Scientist: The target is a Pseudomonadota protein containing a regulator of ribonuclease activity B domain: MNARHTHDQDWPADADGDVFRRMQEDGFDFATPASIDFNVDFAEWPPSGELLSALAQRFNQVEVHEPDEYRGYISFIVSERVTYELVMSIQRLVSELAAPYGGICESWGVMQQP

The starting nanobody, numbered sequentially like the target, is: EVQLVESGGGLVQPGGSLRLSCAASGFTISSYIMSWVRQAPGKGLEWIGRIWDDGARYYNPSLKSLVTISRDNSKNTLYLQMNSLRAEDTATYYCARGEGHSFYLAYWGQGTTVTVSS

Predicted complex (target, then binder):
Amino acid sequence: MNARHTHDQDWPADADGDVFRRMQEDGFDFATPASIDFNVDFAEWPPSGELLSALAQRFNQVEVHEPDEYRGYISFIVSERVTYELVMSIQRLVSELAAPYGGICESWGVMQQP
Amino acid sequence: EVQLVESGGGLVQPGGSLRLSCAASGFTISSYIMSWVRQAPGKGLEWIGRIWDDGARYYNPSLKSLVTISRDNSKNTLYLQMNSLRAEDTATYYCARGEGHSFYLAYWGQGTTVTVSS
């Protein structure tokens, strides 16, 4: 392979960028689509049925998790190649959808294979 | 240095119960998202559940009726209570800590093995 162009893994210097740098250190396979879990947190419970319907139209496996001792939340899954741009765009879109109902999407994760 | 040490595994009969422990050092468990994950022999990883810094809990729906996650902040220890165990629950059980405010599991314990057999 001619190495005239190198991959530049310079994610932004922020909390999510730190996660991507750690994923790279761990040998995460960014080229293979993964199941990316997202959480939507709410200042007040329960979320509206309208929000639940909007999320279900866009995302798979939308689940409602009732409050226990603390807060409830909603989760959903996106099956794609994991990129910083994708994660940030999904969190922004869902936060905009959820904001009228007191929701915010700012936590995510993916399970690596051994 | 972040360390997680699981314990409490062993041989248990079908229908039995077991409580696993995860002793954490180098960080405060109530400041992070903590997870339990298992791996049956020859299988991939299967998440069991997570506990947020504020105590909220989320479980794999297929396991929700069988497991309970708890923690004791004074001992910096995470617990997994498992009930009504079956042979298919035979696995190595891991606790793990997320990176930052994500639940990408960056720190893992060595695992503790549970064998469900008559």

Colleague: All structures and binding effects here are computed, not measured.

Scientist: Does the A56V variant bind the target less well than the starting design, our reference?

Colleague: Yes, it is predicted to bind less well. In CDR2, alanine only grazes the target's Y70 and R71, while valine rests against R71. CDR3 also gains contacts, so the contacts don't explain the loss.

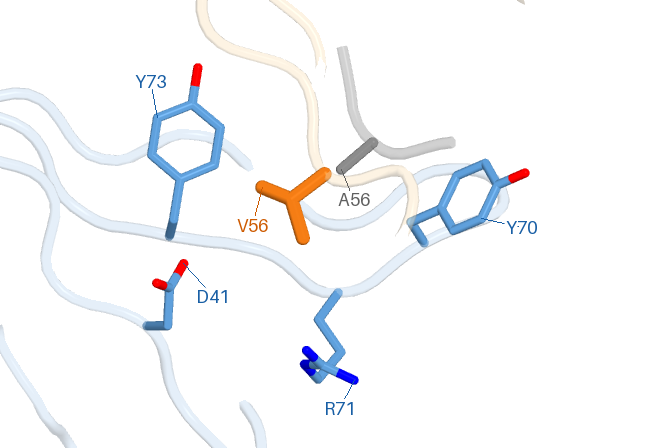
A56V near target Y70 and R71, with the old side chain gray, the new one orange and target residues blue. These views use one predicted model apiece and draw its polar contacts as dashes; a bond that most other predictions lack is treated as absent in the text.

Scientist: Is Y104I, in CDR3, favourable or unfavourable for binding?

Colleague: Strongly unfavourable in the prediction. Tyrosine lies against the target's V19 and M23 and hydrogen-bonds to D26. With isoleucine, no reliable bound arrangement emerges, probably because this helix needs the ring's reach, its hydroxyl, or both.

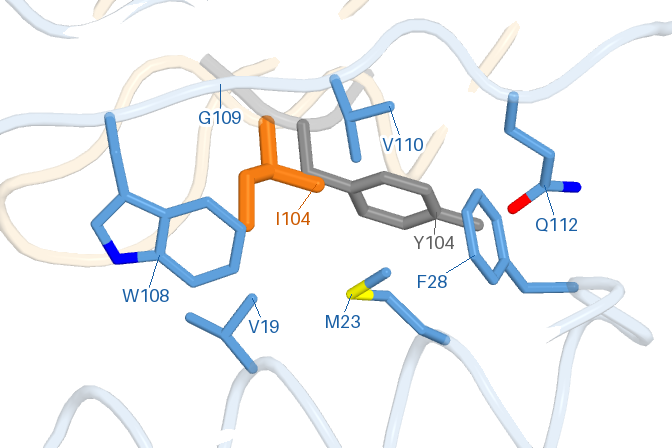
Y104I near target V19, M23 and F28.

Scientist: Could W52R with H101G cost the binder some of its grip?

Colleague: Yes, the modelled grip loosens. In CDR2, arginine trades tryptophan's packing against target N39 and R71 for a salt bridge to D41. In CDR3, residue 101 only skims the target either way. Lost aromatic packing may matter, but neither mutation is isolated.

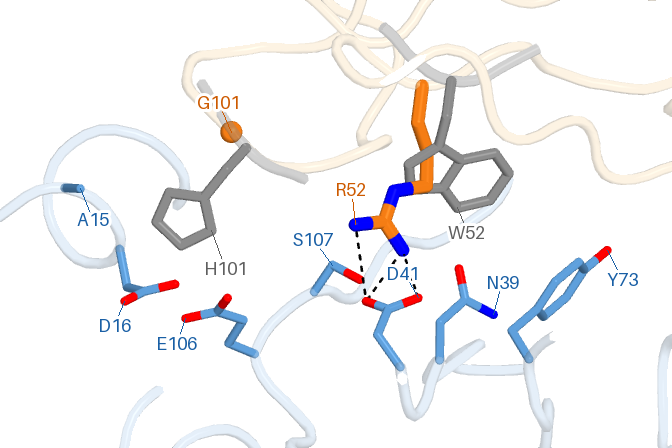
W52R and H101G near target N39, D41 and S107.

Scientist: Would S102N with A106G bind better or worse than the reference?

Colleague: Far worse, by prediction. In CDR3, S102 touches target V19, while A106 sits against target R22 and hydrogen-bonds to it through the backbone. The variant cannot be placed confidently. Asparagine might crowd the site, or glycine might slacken the loop.

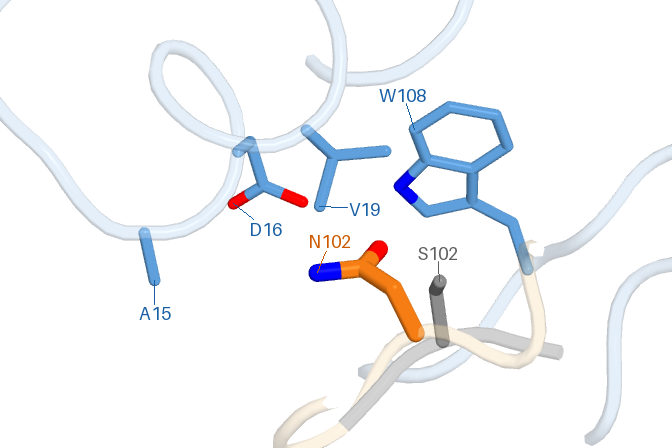
S102N near target D16, V19 and W108.

Scientist: What do G98S and Y107E together do to affinity?

Colleague: They raise predicted affinity, and this design becomes the reference. Both sit in CDR3, where residue 98 makes no lasting target contact before or after. At 107, tyrosine's hydrogen bond and packing with target R22 give way to a salt bridge. That charge pairing may help, though the mutations arrive together. Elsewhere, framework contacts shift toward the target's Q112 and Q113, and binder R50 loses its bridge to target D37.

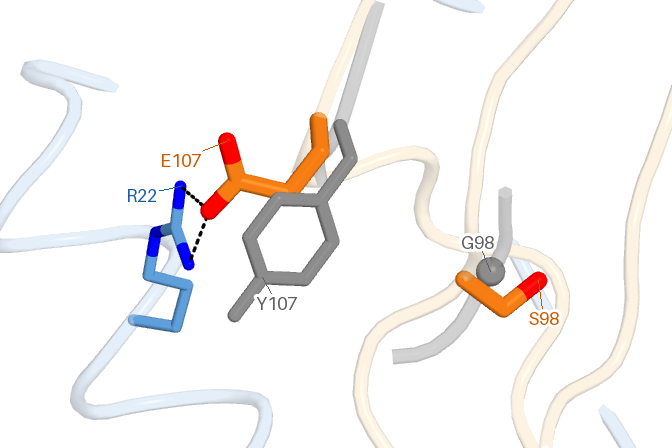
Y107E and G98S with target R22.

Scientist: What would you expect from L105G?

Colleague: Expect much weaker binding. This CDR3 leucine hydrogen-bonds through its backbone to target Q112, and the variant has no dependable pose. Glycine keeps those backbone atoms, but may leave the loop too flexible to position them.

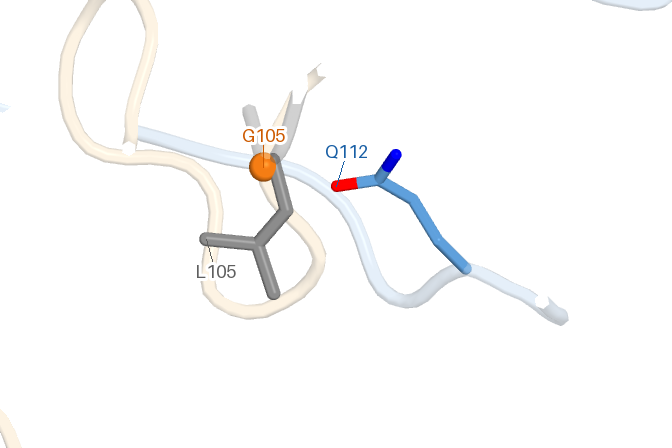
L105G laid onto the earlier design's pose, beside target Q112.

Scientist: Does the A106K variant bind less well than the reference?

Colleague: Yes, far less well in the prediction. Alanine nestles against target R22, whereas the lysine variant finds no convincing placement. A long, positive side chain plausibly suits neither the space nor the neighbouring arginine.

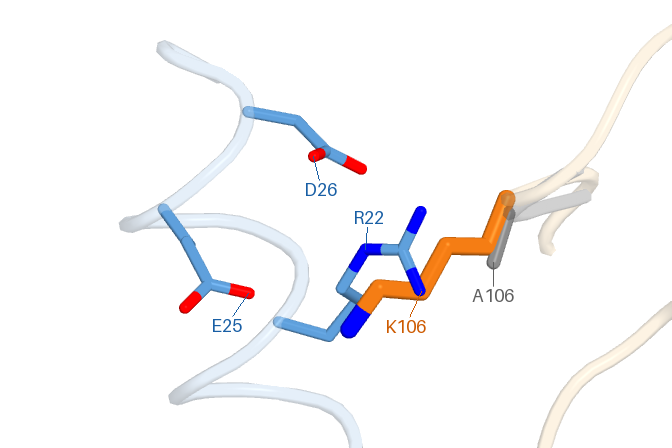
A106K laid onto the earlier design's pose, near target R22, E25 and D26.

Scientist: Is the reversal E107Y favourable or unfavourable?

Colleague: Unfavourable, as computed. Tyrosine recovers its hydrogen bond and packing with target R22 but gives up the salt bridge. Since binder S98 stays, this isolates position 107 and supports a benefit from glutamate itself.

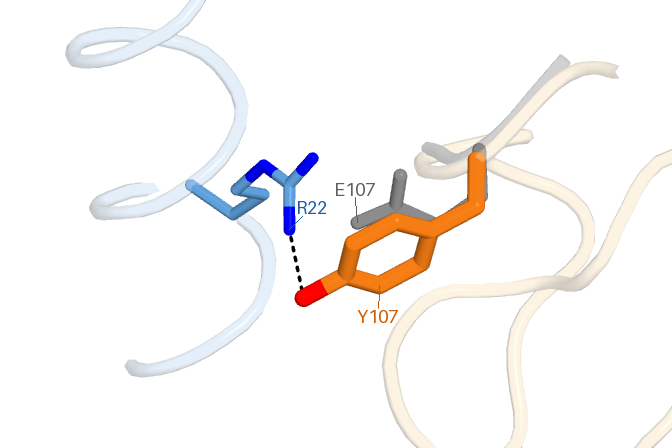
E107Y beside target R22.

Scientist: Could R57F with L105H cost the binder some grip?

Colleague: Yes, the predicted grip loosens greatly. In CDR2, R57 forms a salt bridge with target E69 and leans on Y70, while phenylalanine merely brushes Y70. Histidine at 105 keeps the backbone bond to target Q112. That points toward the lost arginine, without clearing histidine.

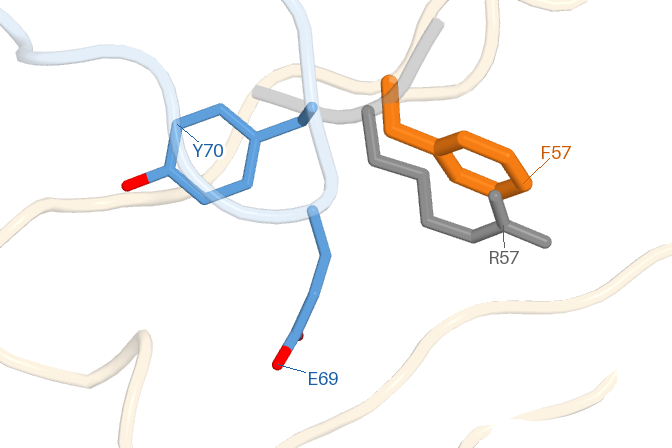
R57F near target E69 and Y70.

Scientist: Would A56I with E107Y bind better or worse than the reference?

Colleague: Far worse, as modelled. Residue 56 moves its contact from target Y70 to R71, and residue 107 again loses the bridge to target R22. E107Y alone costs less, so the bulky isoleucine probably adds a penalty.

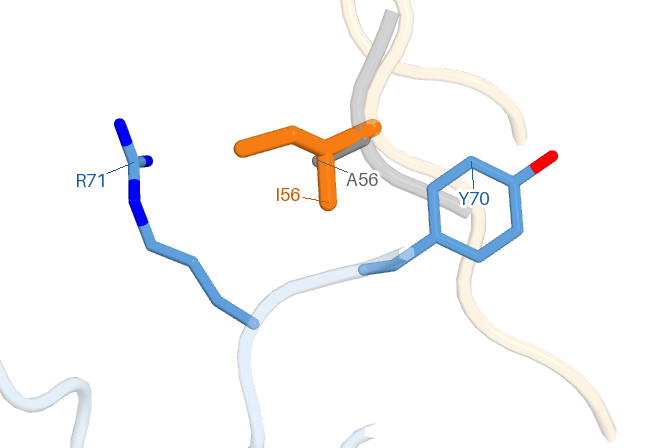
A56I near target Y70 and R71.

Scientist: What does Y58R do to affinity?

Colleague: It raises computed affinity, and joins G98S and Y107E in the reference. This CDR2 tyrosine hydrogen-bonds to target D41 and rests on Y73. Arginine makes a salt bridge to D41 and lies against both Y70 and Y73. Matching the charge while keeping the packing apparently outweighs losses elsewhere, including binder D54's bridge to target R71.

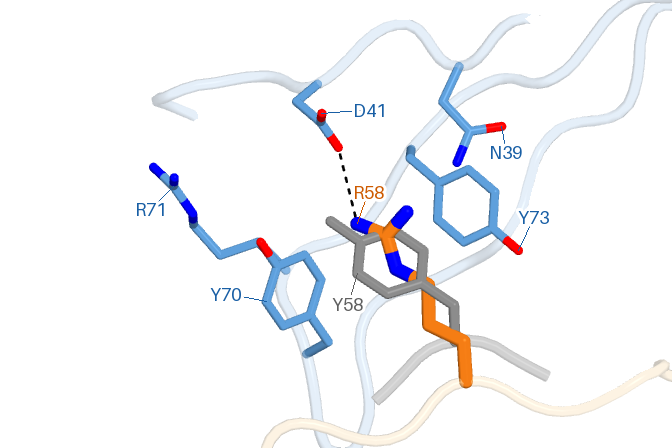
Y58R near target D41, Y70 and Y73.

Scientist: What would you expect if A106S were applied?

Colleague: Expect roughly unchanged binding, so the reference keeps alanine. Serine preserves both the backbone hydrogen bond and the packing with target R22. Set beside lysine, it suggests that a small side chain suits this spot.

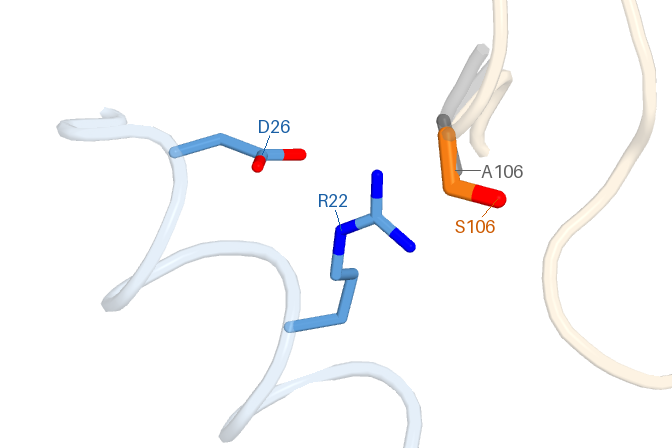
A106S near target R22 and D26.

Scientist: Does the E107W variant bind less well than the reference?

Colleague: Yes, predicted binding is far weaker. Tryptophan lies against target R22 but cannot form glutamate's salt bridge, and binder E99 loses its own bridge to R22 too. As with tyrosine, an aromatic ring seems a poor substitute for negative charge.

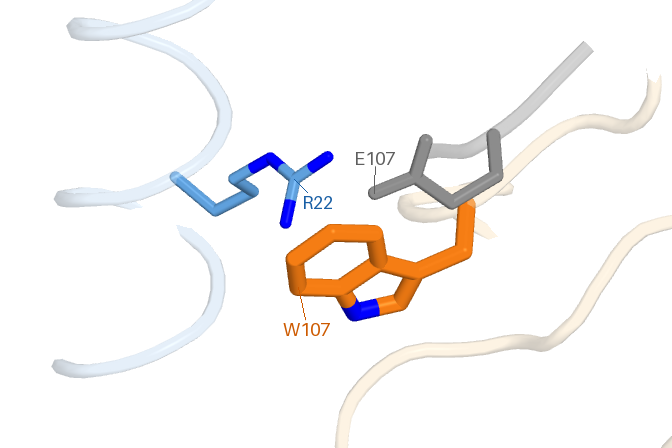
E107W beside target R22.

Scientist: Is R58N with Y104L favourable or unfavourable?

Colleague: Very unfavourable by prediction, with no trustworthy pose. Asparagine lacks the charge that pairs with target D41. Leucine lacks the hydroxyl that reaches target D26 and the ring that fits among V19, M23 and V110. Either could be responsible, though the result echoes Y104I.

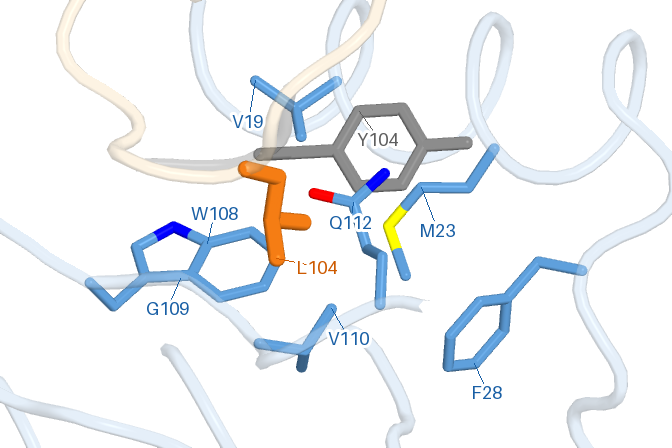
Y104L laid onto the earlier design's pose, near target V19, M23 and V110.

Scientist: Could R58L cost the binder some grip?

Colleague: Yes, the modelled grip loosens sharply. Leucine touches the target's H65 and Y73, but the bridge to D41 disappears, as does one between binder K64 and target D68. Hydrophobic contact alone appears insufficient here.

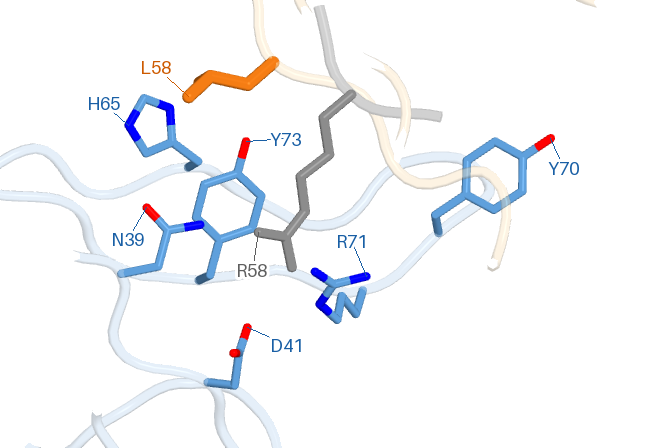
R58L near target D41, H65 and Y73.

Scientist: Would D54G with F103Y bind better or worse than the reference?

Colleague: Far worse, according to the prediction. In CDR2, residue 54 has no stable target contact either way. In CDR3, tyrosine keeps phenylalanine's packing and backbone bond to target W108, and adds hydrogen bonds to target N39 and S107. Some packing on target Q112 is lost elsewhere, but the contacts don't explain so large a drop. Burying a hydroxyl or loosening CDR2 could each be costly.

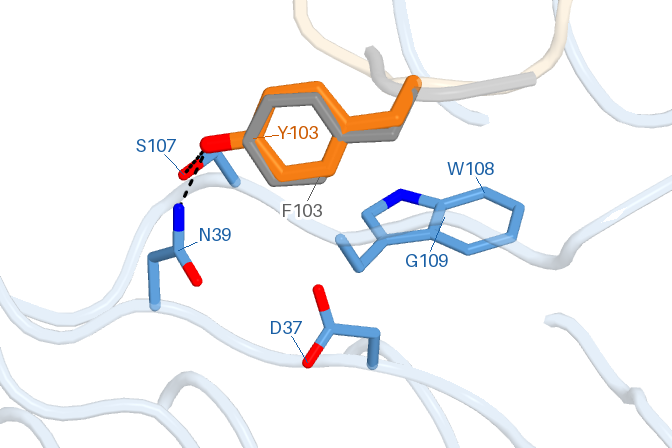
F103Y near target N39, S107 and W108.

Scientist: What would you expect from A56V on the current reference?

Colleague: Expect stronger binding, probably, and the mutation is kept. Like the alanine it replaces, valine rests on target Y70. Binder G55 gains a backbone hydrogen bond to Y70, and binder R57 takes over from R58 in packing against that ring. In the starting design, valine meets target R71 instead and fares worse, so its value seems to depend on how the surrounding loop sits.

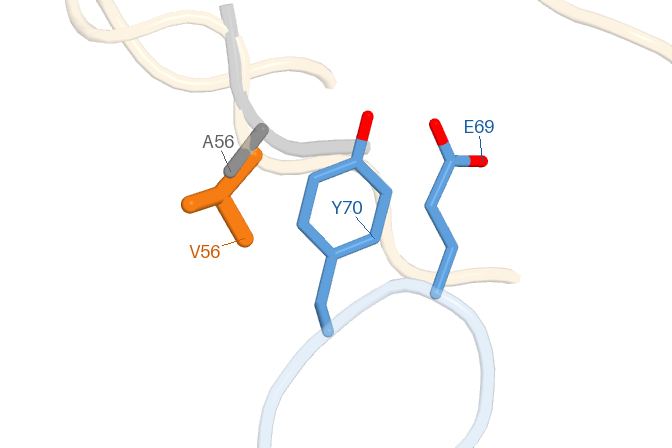
A56V near target E69 and Y70.

Scientist: Which design is best overall?

Colleague: The one carrying A56V, Y58R, G98S and Y107E. It is predicted to bind far better than the start, with a confidently modelled interface: EVQLVESGGGLVQPGGSLRLSCAASGFTISSYIMSWVRQAPGKGLEWIGRIWDDGVRRYNPSLKSLVTISRDNSKNTLYLQMNSLRAEDTATYYCARSEGHSFYLAEWGQGTTVTVSS

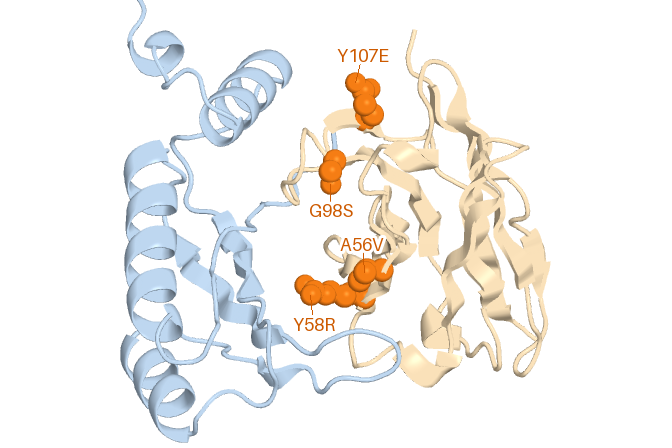
The whole final complex, with the target pale blue, the binder pale orange and side chains that differ from the start as orange spheres.

Scientist: What does this target want from a binder?

Colleague: The predictions favour a CDR3 with aromatic anchors: F103 along target residues 107 to 109, and Y104 against target V19 and M23, its hydroxyl reaching D26. Around target R22, they favour acidic side chains, E107 alongside E99, and a small alanine or serine at 106.

In CDR2, they favour arginine at 58 to pair with target D41, and V56 and R57 against target Y70, though valine helps only with the other mutations present. Framework V37, L45 and W47 cover target M111.

They disfavour aliphatic replacements at 58 or 104, glycine at 105, lysine at 106 and aromatics at 107. Extra contacts alone do not guarantee better predicted binding.